The target is the periplasmic mercury ion-binding protein from Pseudomonadota.

Target sequence: MRLTILLALALPPLLSFAGTPRTVMLDVRSMDCAVCPITIRKALERVPGVNEAKVDFDRKTATVTYDPERATPDALIQATTQVGYPSTLHP

Starting antibody Fv, numbered sequentially along each chain: VH: EVQLVQSGAEVKKPGESLKISCKGSGYTFTDFFIGWVRQMPGKGLEWMGVIDLDDSETRYSPSFQGQVTISADKSISTAYLQWSSLKASDTAMYYCARDTPIMIEDYAIPLLEVWGKGTTVTVSS VL: QSVLTQPPSASGTPGQRVTISCSGSSSIFGRGNVYWYQQLPGTAPKLFIYRKNNRPSGVPDRFSGSKSGTSASLAISGLRSEDEADYYCAAVDGSDQAAVFGTGTKVTVL

Predicted starting complex, target first:
């Protein structure tokens, strides 16, 4: 009987050393089309260090969870602005 | 010059499968979304869903979720609408349309919407 | 399922002003802008008004839009025979992030 051992090189689960994720909300008032939320979300997801972006069409907001060692609120604002959706940090 | 060319009319029986196509030309296909719109005979327009051609992510109207499949083949600049089992109630005109904002003064504005001529689908026994 | 309601028909004589209403729930109209499409008989729809009252290039300025609360209007001033078509409003249902078309209005030029 041949024992096939799949040597799973366990990648170390080391992203926990990246610190506690932060969550910010952006106001994106120009969001007014059916595909707008998709474009905004993907622009935010392309920012290195972004874990999750949730877009709320009704509130005109994007809520972003990110690694503060890899991303900043200014980088998030720049990402949406570059695809035509200027944003500001929600107070 | 920007065009969406849809496949020809279809006559089908209930239970048959069908895949209709929408080919884009005159622009960078993967920079845009393609939406699908149904118009039943003598009825209004119904938004069915959209595909982001960059990564093939789809979004469906709740009325059409699980009823059709939207897909694309980026290598030939073509989007698809597909049924696994047609019903007589699928008899309609089906339009594809390019659905994306364009940039003006650093803002995305949905100024242009290009439509195909439509594909008539007739499902009868 | 969200609905944008339009009158089924409207009519006028050449040169008259015709208005078409579009009404919906506050969940649709309070959150986004309104778009209008013209569909000539036997043809695909064409975008005529976007973001409440803007016209794409090539759409005559006798077409105008407005939006107030839970209602929107398309106005056609100086009605012409070539304006005989079906007209649809459209908006976004934010809860589904999906487009919704109105029920449609057939405009007849008498």
């Amino acid at each position: 009987m041949r024992l096939t051992i799949l040597l799973a090189l366990a990648l170390p689960p080391l992203l926990s050393f990246a610190g506690t994720p932060r969550t910010v909300m952006l106001d994106v008032r120009s969001m007014d089309c059916a595909v707008c939320p998709i474009t905004i979300r993907k622009a935010l997801e392309r920012v290195p260090g972004v874990n999750e972006a949730k877009v709320d069409f009704d509130r005109k907001t994007a809520t972003v969870t990110y690694d503060p060692e890899r991303a900043t609120p200014d980088a998030l604002i720049q990402a949406t602005t570059q695809v035509g959706y200027p944003s500001t940090l929600h107070p | 010059e920007v065009q969406l060319v849809q496949s020809g009319a279809e006559v089908k029986k209930p239970g048959e499968s069908l895949k209709i196509s929408c080919k884009g030309s005159g622009y960078t296909f993967t920079d845009f979304f393609i939406g699908w719109v149904r118009q039943m005979p003598g009825k209004g327009l119904e938004w069915m869903g959209v595909i982001d051609l960059d990564d093939s992510e789809t979004r469906y109207s709740p009325s059409f979720q699980g009823q059709v499949t939207i897909s694309a083949d980026k290598s030939i600049s073509t989007a698809y609408l597909q049924w696994s089992s047609l019903k007589a109630s699928d008899t309609a005109m089906y339009y594809c349309a390019r659905d994306t904002p364009i940039m003006i003064e650093d803002y995305a504005i949905p100024l242009l919407e290009v439509w195909g001529k439509g594909t008539t689908v007739t499902v009868s026994s | 399922q969200s609905v944008l309601t339009q009158p089924p028909s409207a009519s006028g004589t050449p040169g008259q002003r015709v208005t078409i209403s579009c009404s919906g729930s506050s969940s649709i109209f309070g959150r986004g802008n309104v778009y209008w499409y013209q569909q000539l008989p036997g043809t695909a729809p064409k975008l005529f008004i976007y973001r409440k009252n803007n016209r794409p290039s090539g759409v005559p300025d006798r077409f105008s839009g407005s939006k107030s609360g839970t209602s929107a209007s398309l106005a056609i001033s100086g009605l012409r025979s070539e304006d005989e078509a079906d007209y649809y409003c459209a908006a976004v249902d934010g809860s589904d992030q999906a487009a919704v078309f109105g029920t449609g209005t057939k405009v007849t030029v008498l």

None of these binders was made or tested; all structures and binding effects are predictions.

## Design 1: VH 33 and 101

VH F33W/P101Y is predicted to be strongly deleterious. In the starting design, VH F33 in CDR-H1 rests against target V35 and I38, while VH P101 in CDR-H3 only grazes target V35 and Y85. The larger rings may crowd this patch, but the variant yields no reliable structure to confirm that.

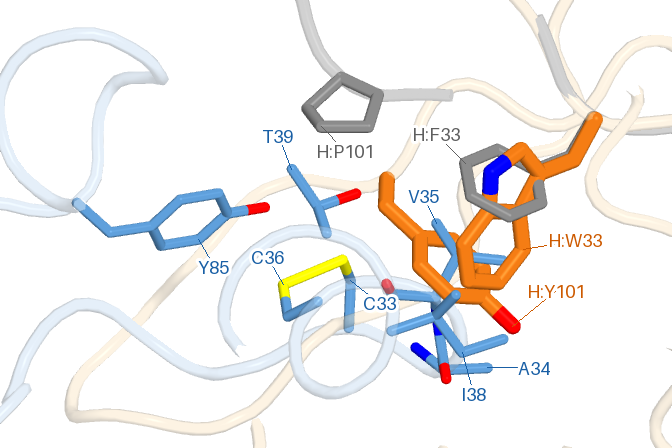
VH F33W/P101Y is overlaid on the starting pose near target V35, I38 and Y85, with old side chains gray, new ones orange and target residues blue. Here and below, any dashes link polar atoms that lie close in one sampled model; some don't hold up in repeat predictions, and the text doesn't count them.

## Design 2: VH 55, 59 and 107

With VH D55L/R59Q/Y107E, predicted affinity decreases sharply. Originally, VH D55 in CDR-H2 forms a salt bridge with target K42, VH R59 lies against target I38, and VH Y107 in CDR-H3 meets target P86. Leucine cannot keep the charge pair, but without a trustworthy pose or separate edits, the cause remains open.

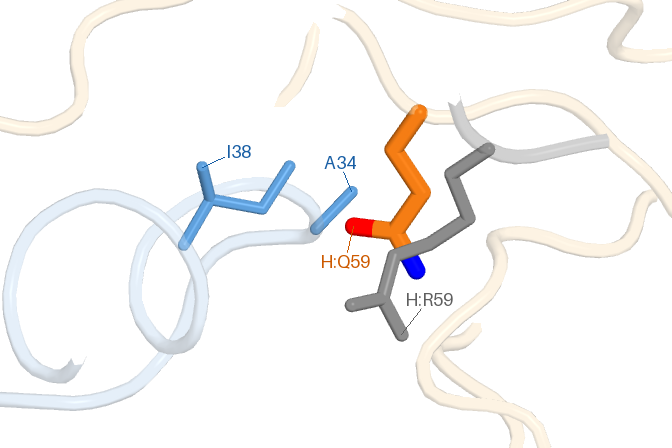
VH R59Q is shown beside target A34 and I38.

## Design 3: VL 94 and 97

VL G94S/Q97V, in CDR-L3, is predicted to stabilize the complex and becomes the current lead. Where glycine hardly reached target F57 and D58, serine contacts both and hydrogen-bonds to D58. Valine gives up glutamine's hydrogen bond to the target V55 backbone, but keeps contact with P37 and adds A34 and F57. Elsewhere, VH R59 gains a hydrogen bond to the target A34 backbone. Better coverage of nonpolar surface plausibly helps, though neither edit is isolated here.

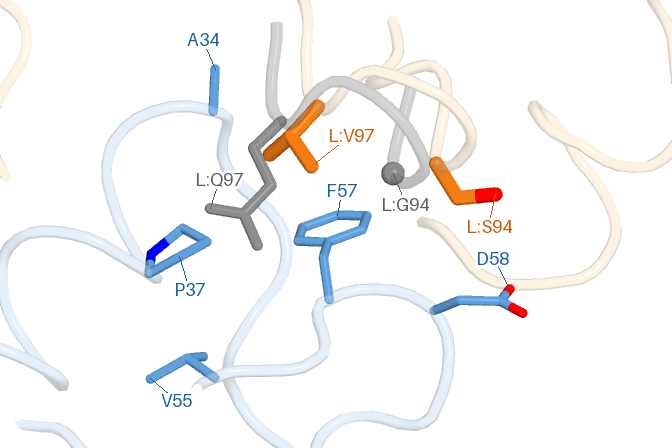
VL G94S/Q97V is shown with target A34, P37, V55, F57 and D58.

## Design 4: VH 99

Predicted affinity increases with VH D99Y, which is carried forward. This CDR-H3 aspartate only brushed target V35, whereas tyrosine packs against it. An aromatic ring probably suits that hydrophobic neighbor better than a carboxylate does. In the same loop, VH Y107 gains contact with target S30, and VH P110 with target V35.

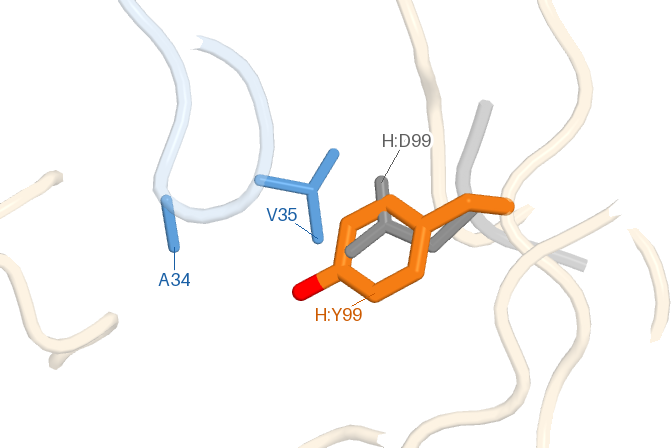
VH D99Y appears next to target A34 and V35.

## Design 5: VH 109, VL 29 and 96

VH I109T with VL F29I/D96T is predicted to be beneficial, and all three edits join the current lead. VH T109 in CDR-H3 comes just within reach of target D32, while neither VL position has a lasting target contact before or after. The contacts do not explain the gain.

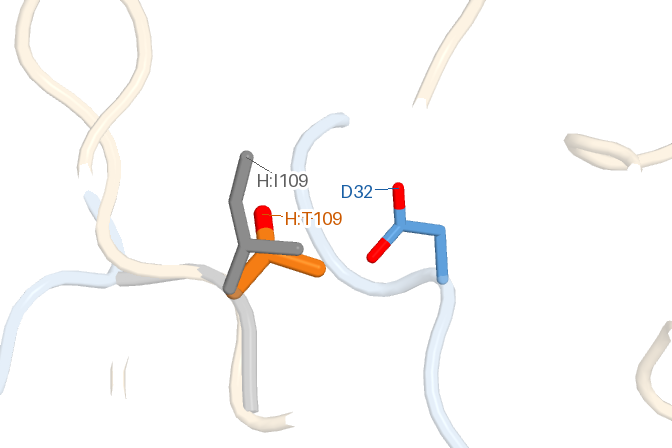
VH I109T is drawn with target D32.

## Design 6: VH 107, VL 97 and 99

Combining VH Y107G with VL V97Q/A99T is expected to give a much weaker binder. Glycine removes the side chain that covered target S30 and P86, and VL Q97 keeps target F57 but loses P37. VL 99 stays at the fringe of target A34. Lost packing in two loops apparently outweighs a new hydrogen bond from VH T109 to target D32.

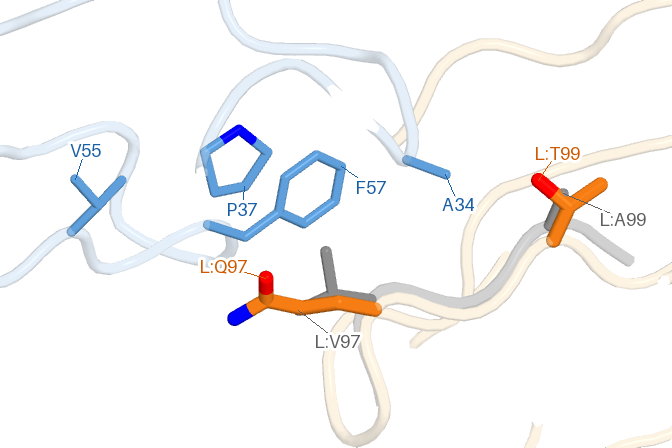
VL V97Q/A99T is shown near target A34, P37, V55 and F57.

## Design 7: VL 51

VL R51T is predicted to be neutral, so the current lead stands. In CDR-L2, arginine's salt bridge with target D32 gives way to a hydrogen bond from threonine. An uncharged polar partner seems sufficient here.

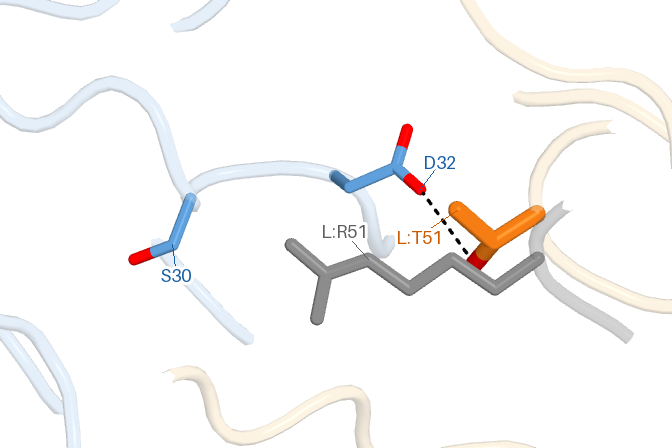
VL R51T appears beside target S30 and D32.

## Design 8: VH 57

VH E57D is predicted to destabilize the complex. Either acid at this CDR-H2 position forms salt bridges with target R41 and K42, and aspartate also packs against K42, so no lost contact explains the result. The shorter side chain may hold the charges in poorer geometry.

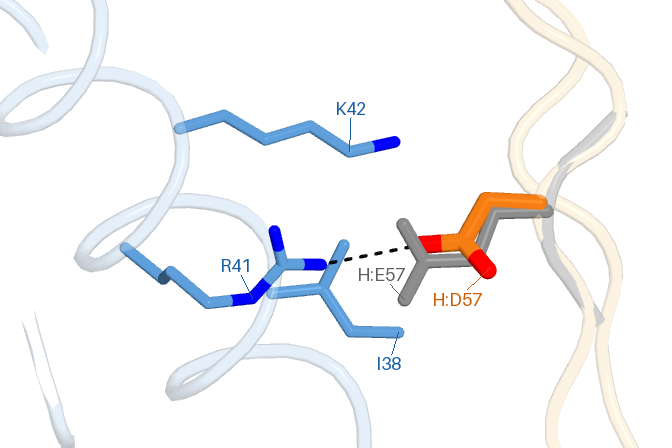
VH E57D is shown with target I38, R41 and K42.

## Design 9: VH 57 and VL 33

Predicted affinity decreases relative to the current lead when VH E57D is paired with VL N33Y. This time the aspartate bridges only to target R41. In CDR-L1, tyrosine replaces a hydrogen bond to target D32 with packing, probably a poorer match for a carboxylate. A new hydrogen bond from VH Y107 to target R29 does not appear to compensate.

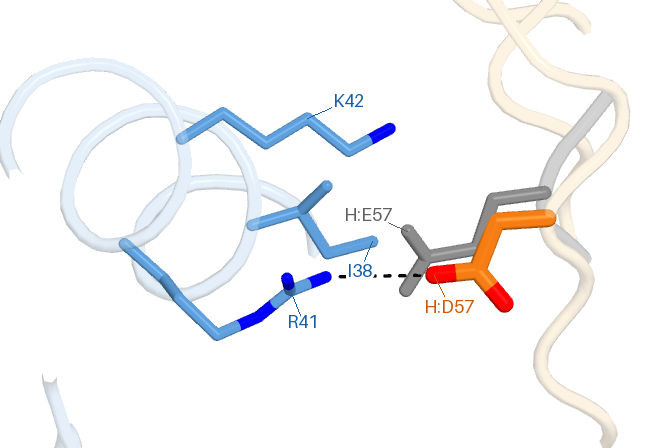
VH E57D in this design is drawn near target I38, R41 and K42.

## Design 10: VH 52 and VL 92

VH D52E with VL V92I is predicted to be deleterious. The CDR-H2 glutamate retains the salt bridge to target K42 and adds packing, while the CDR-L3 isoleucine touches target C33, A34 and F57 just as valine did. The contacts reveal no loss; the extra carbon at either site may strain a close fit.

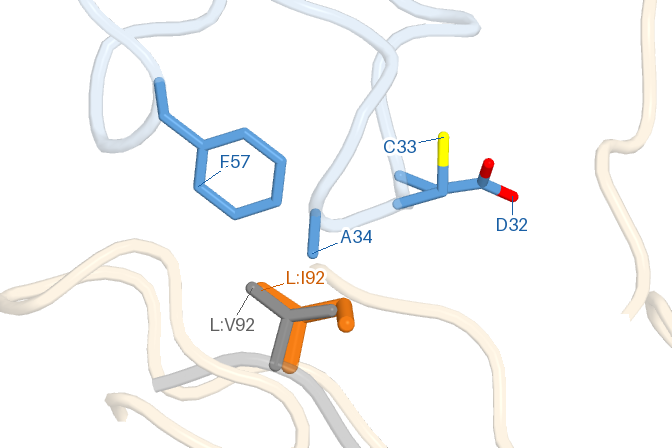
VL V92I is shown among target D32, C33, A34 and F57.

## Design 11: VH 107 and VL 35

VH Y107L with VL Y35P leaves predicted affinity about the same and is not carried forward. Leucine preserves the packing against target S30 and P86, suggesting that a ring is unnecessary. Proline in CDR-L1 loses tyrosine's hydrogen bonds to the backbone and side chain of target D32. Those bonds may be dispensable, or the leucine may offset their loss.

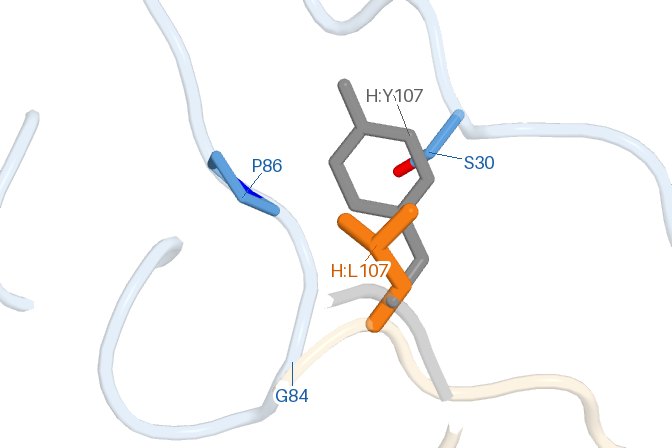
VH Y107L appears with target S30, G84 and P86.

## Design 12: VH 52 and VL 97

Together, VH D52E and VL V97I are predicted to destabilize the complex greatly. Glutamate again pairs with and packs against target K42, and isoleucine keeps target P37 and F57, so the contacts leave the drop unexplained. Both designs containing VH D52E fare poorly, but each also enlarges a VL valine, and the effects cannot be separated.

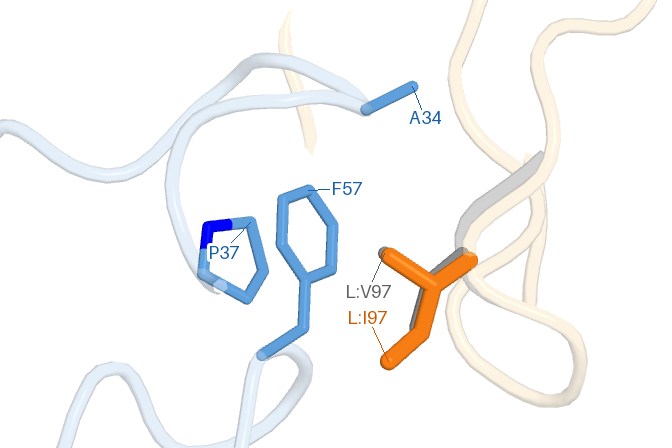
VL V97I is drawn beside target A34, P37 and F57.

## Design 13: VL 97

With VL V97Q alone, the design is expected to be a weaker binder. Restoring glutamine keeps contact with target F57 but loses P37, despite added contacts from VL R31 to target K60 and VL N33 to target D32. This isolates valine's advantage, likely a better fit to a nonpolar patch. The larger drop in design 6 suggests that its other edits carried a further cost.

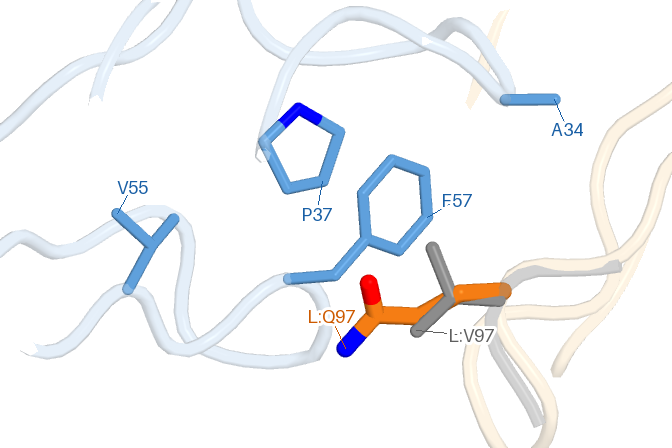
VL V97Q is shown with target A34, P37, V55 and F57.

## Design 14: VH 107 and 110

VH Y107T/P110Y increases predicted affinity and becomes the current lead. In CDR-H3, threonine maintains contact with target S30 and P86. The new tyrosine keeps proline's contacts with target C33 and V35 and extends to T39, adding both packing and a hydrogen bond. Elsewhere, VH M103 gains contact with target G84 and VH T109 hydrogen-bonds to target D32, while VH W47 loses target A34. Reaching target T39 is a plausible source of the gain, although neither edit appears alone.

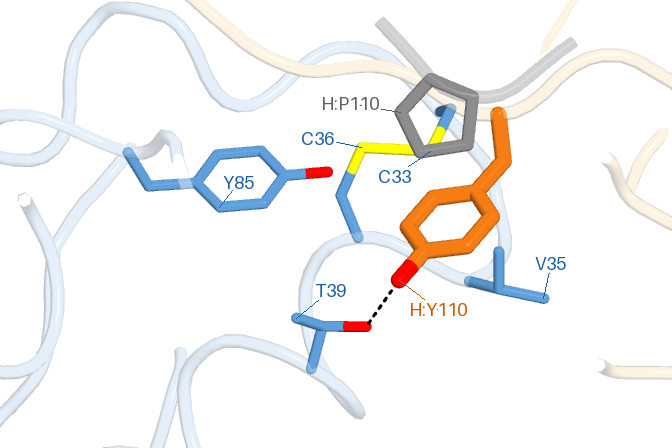
VH P110Y appears among target C33, V35, C36, T39 and Y85.

## Design 15: VL 99

The predicted effect of VL A99V is neutral, and alanine stays. Either side chain at this CDR-L3 position only skims target A34, so the added bulk seems to find little to grip.

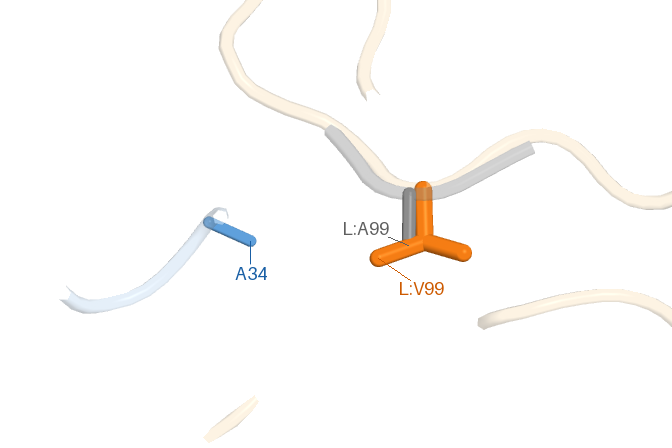
VL A99V is drawn next to target A34.

## Design 16: VH 52 and 110

VH D52L/Y110V is predicted to be deleterious. Leucine touches target K42 but cannot form the salt bridge, and valine retains target C33 and V35 without reaching T39. VH T107 also loses its packing, and VH T109 its hydrogen bond to target D32. Any of these losses could contribute.

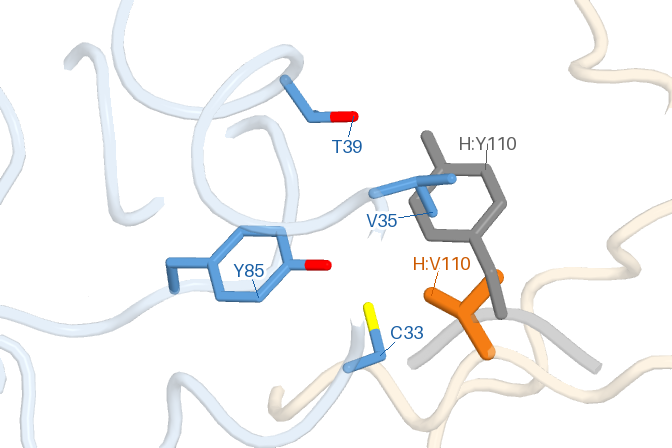
VH Y110V is shown with target C33, V35, T39 and Y85.

## The final design and what the target wants

Design 14 is the best overall and is expected to be a much stronger binder than the start. It carries VH D99Y/Y107T/I109T/P110Y and VL F29I/G94S/D96T/Q97V.

Final sequence: VH: EVQLVQSGAEVKKPGESLKISCKGSGYTFTDFFIGWVRQMPGKGLEWMGVIDLDDSETRYSPSFQGQVTISADKSISTAYLQWSSLKASDTAMYYCARYTPIMIEDTATYLLEVWGKGTTVTVSS VL: QSVLTQPPSASGTPGQRVTISCSGSSSIIGRGNVYWYQQLPGTAPKLFIYRKNNRPSGVPDRFSGSKSGTSASLAISGLRSEDEADYYCAAVDSSTVAAVFGTGTKVTVL

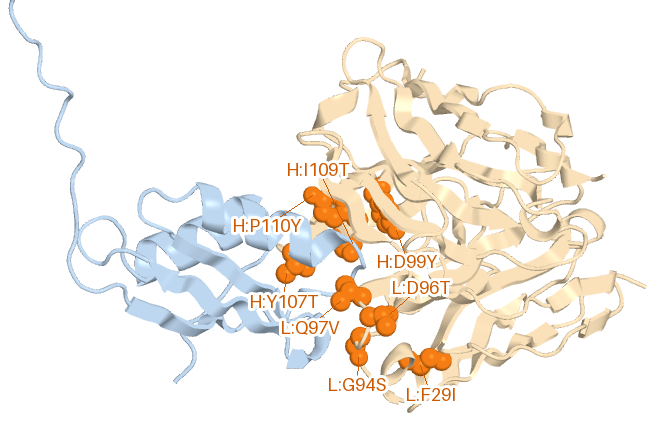
The final complex is shown with the target pale blue, the binder pale orange and side chains that differ from the start as orange spheres.

The predictions favor aromatic side chains around target V35: VH F33, Y99 and Y110, the last also hydrogen-bonding to target T39. Around target A34 and F57, they favor the compact VL V92 and V97, with VL S94 reaching target F57 and D58. Of the retained edits, VH D99Y and VL Q97V have the most direct support.

The target's charges are best met by complementary partners in these models. VH D52, D55 and E57 pair with target K42, with VH E57 also engaging target R41, while VL N33, VL R51 and VH T109 surround target D32. VH A108 holds target G84 through a backbone hydrogen bond. There is some latitude at VL 51, which accepts threonine, and at VH 107, where tyrosine, leucine and threonine all cover target S30 and P86.

The predictions argue against shortening VH E57 or returning VL 97 to glutamine. On the less certain evidence of combined edits, they also discourage removing the CDR-H2 acids, lengthening VH D52, placing glycine at VH 107, and adding bulk at VH 33 and 101 or VL 33, 92 and 97.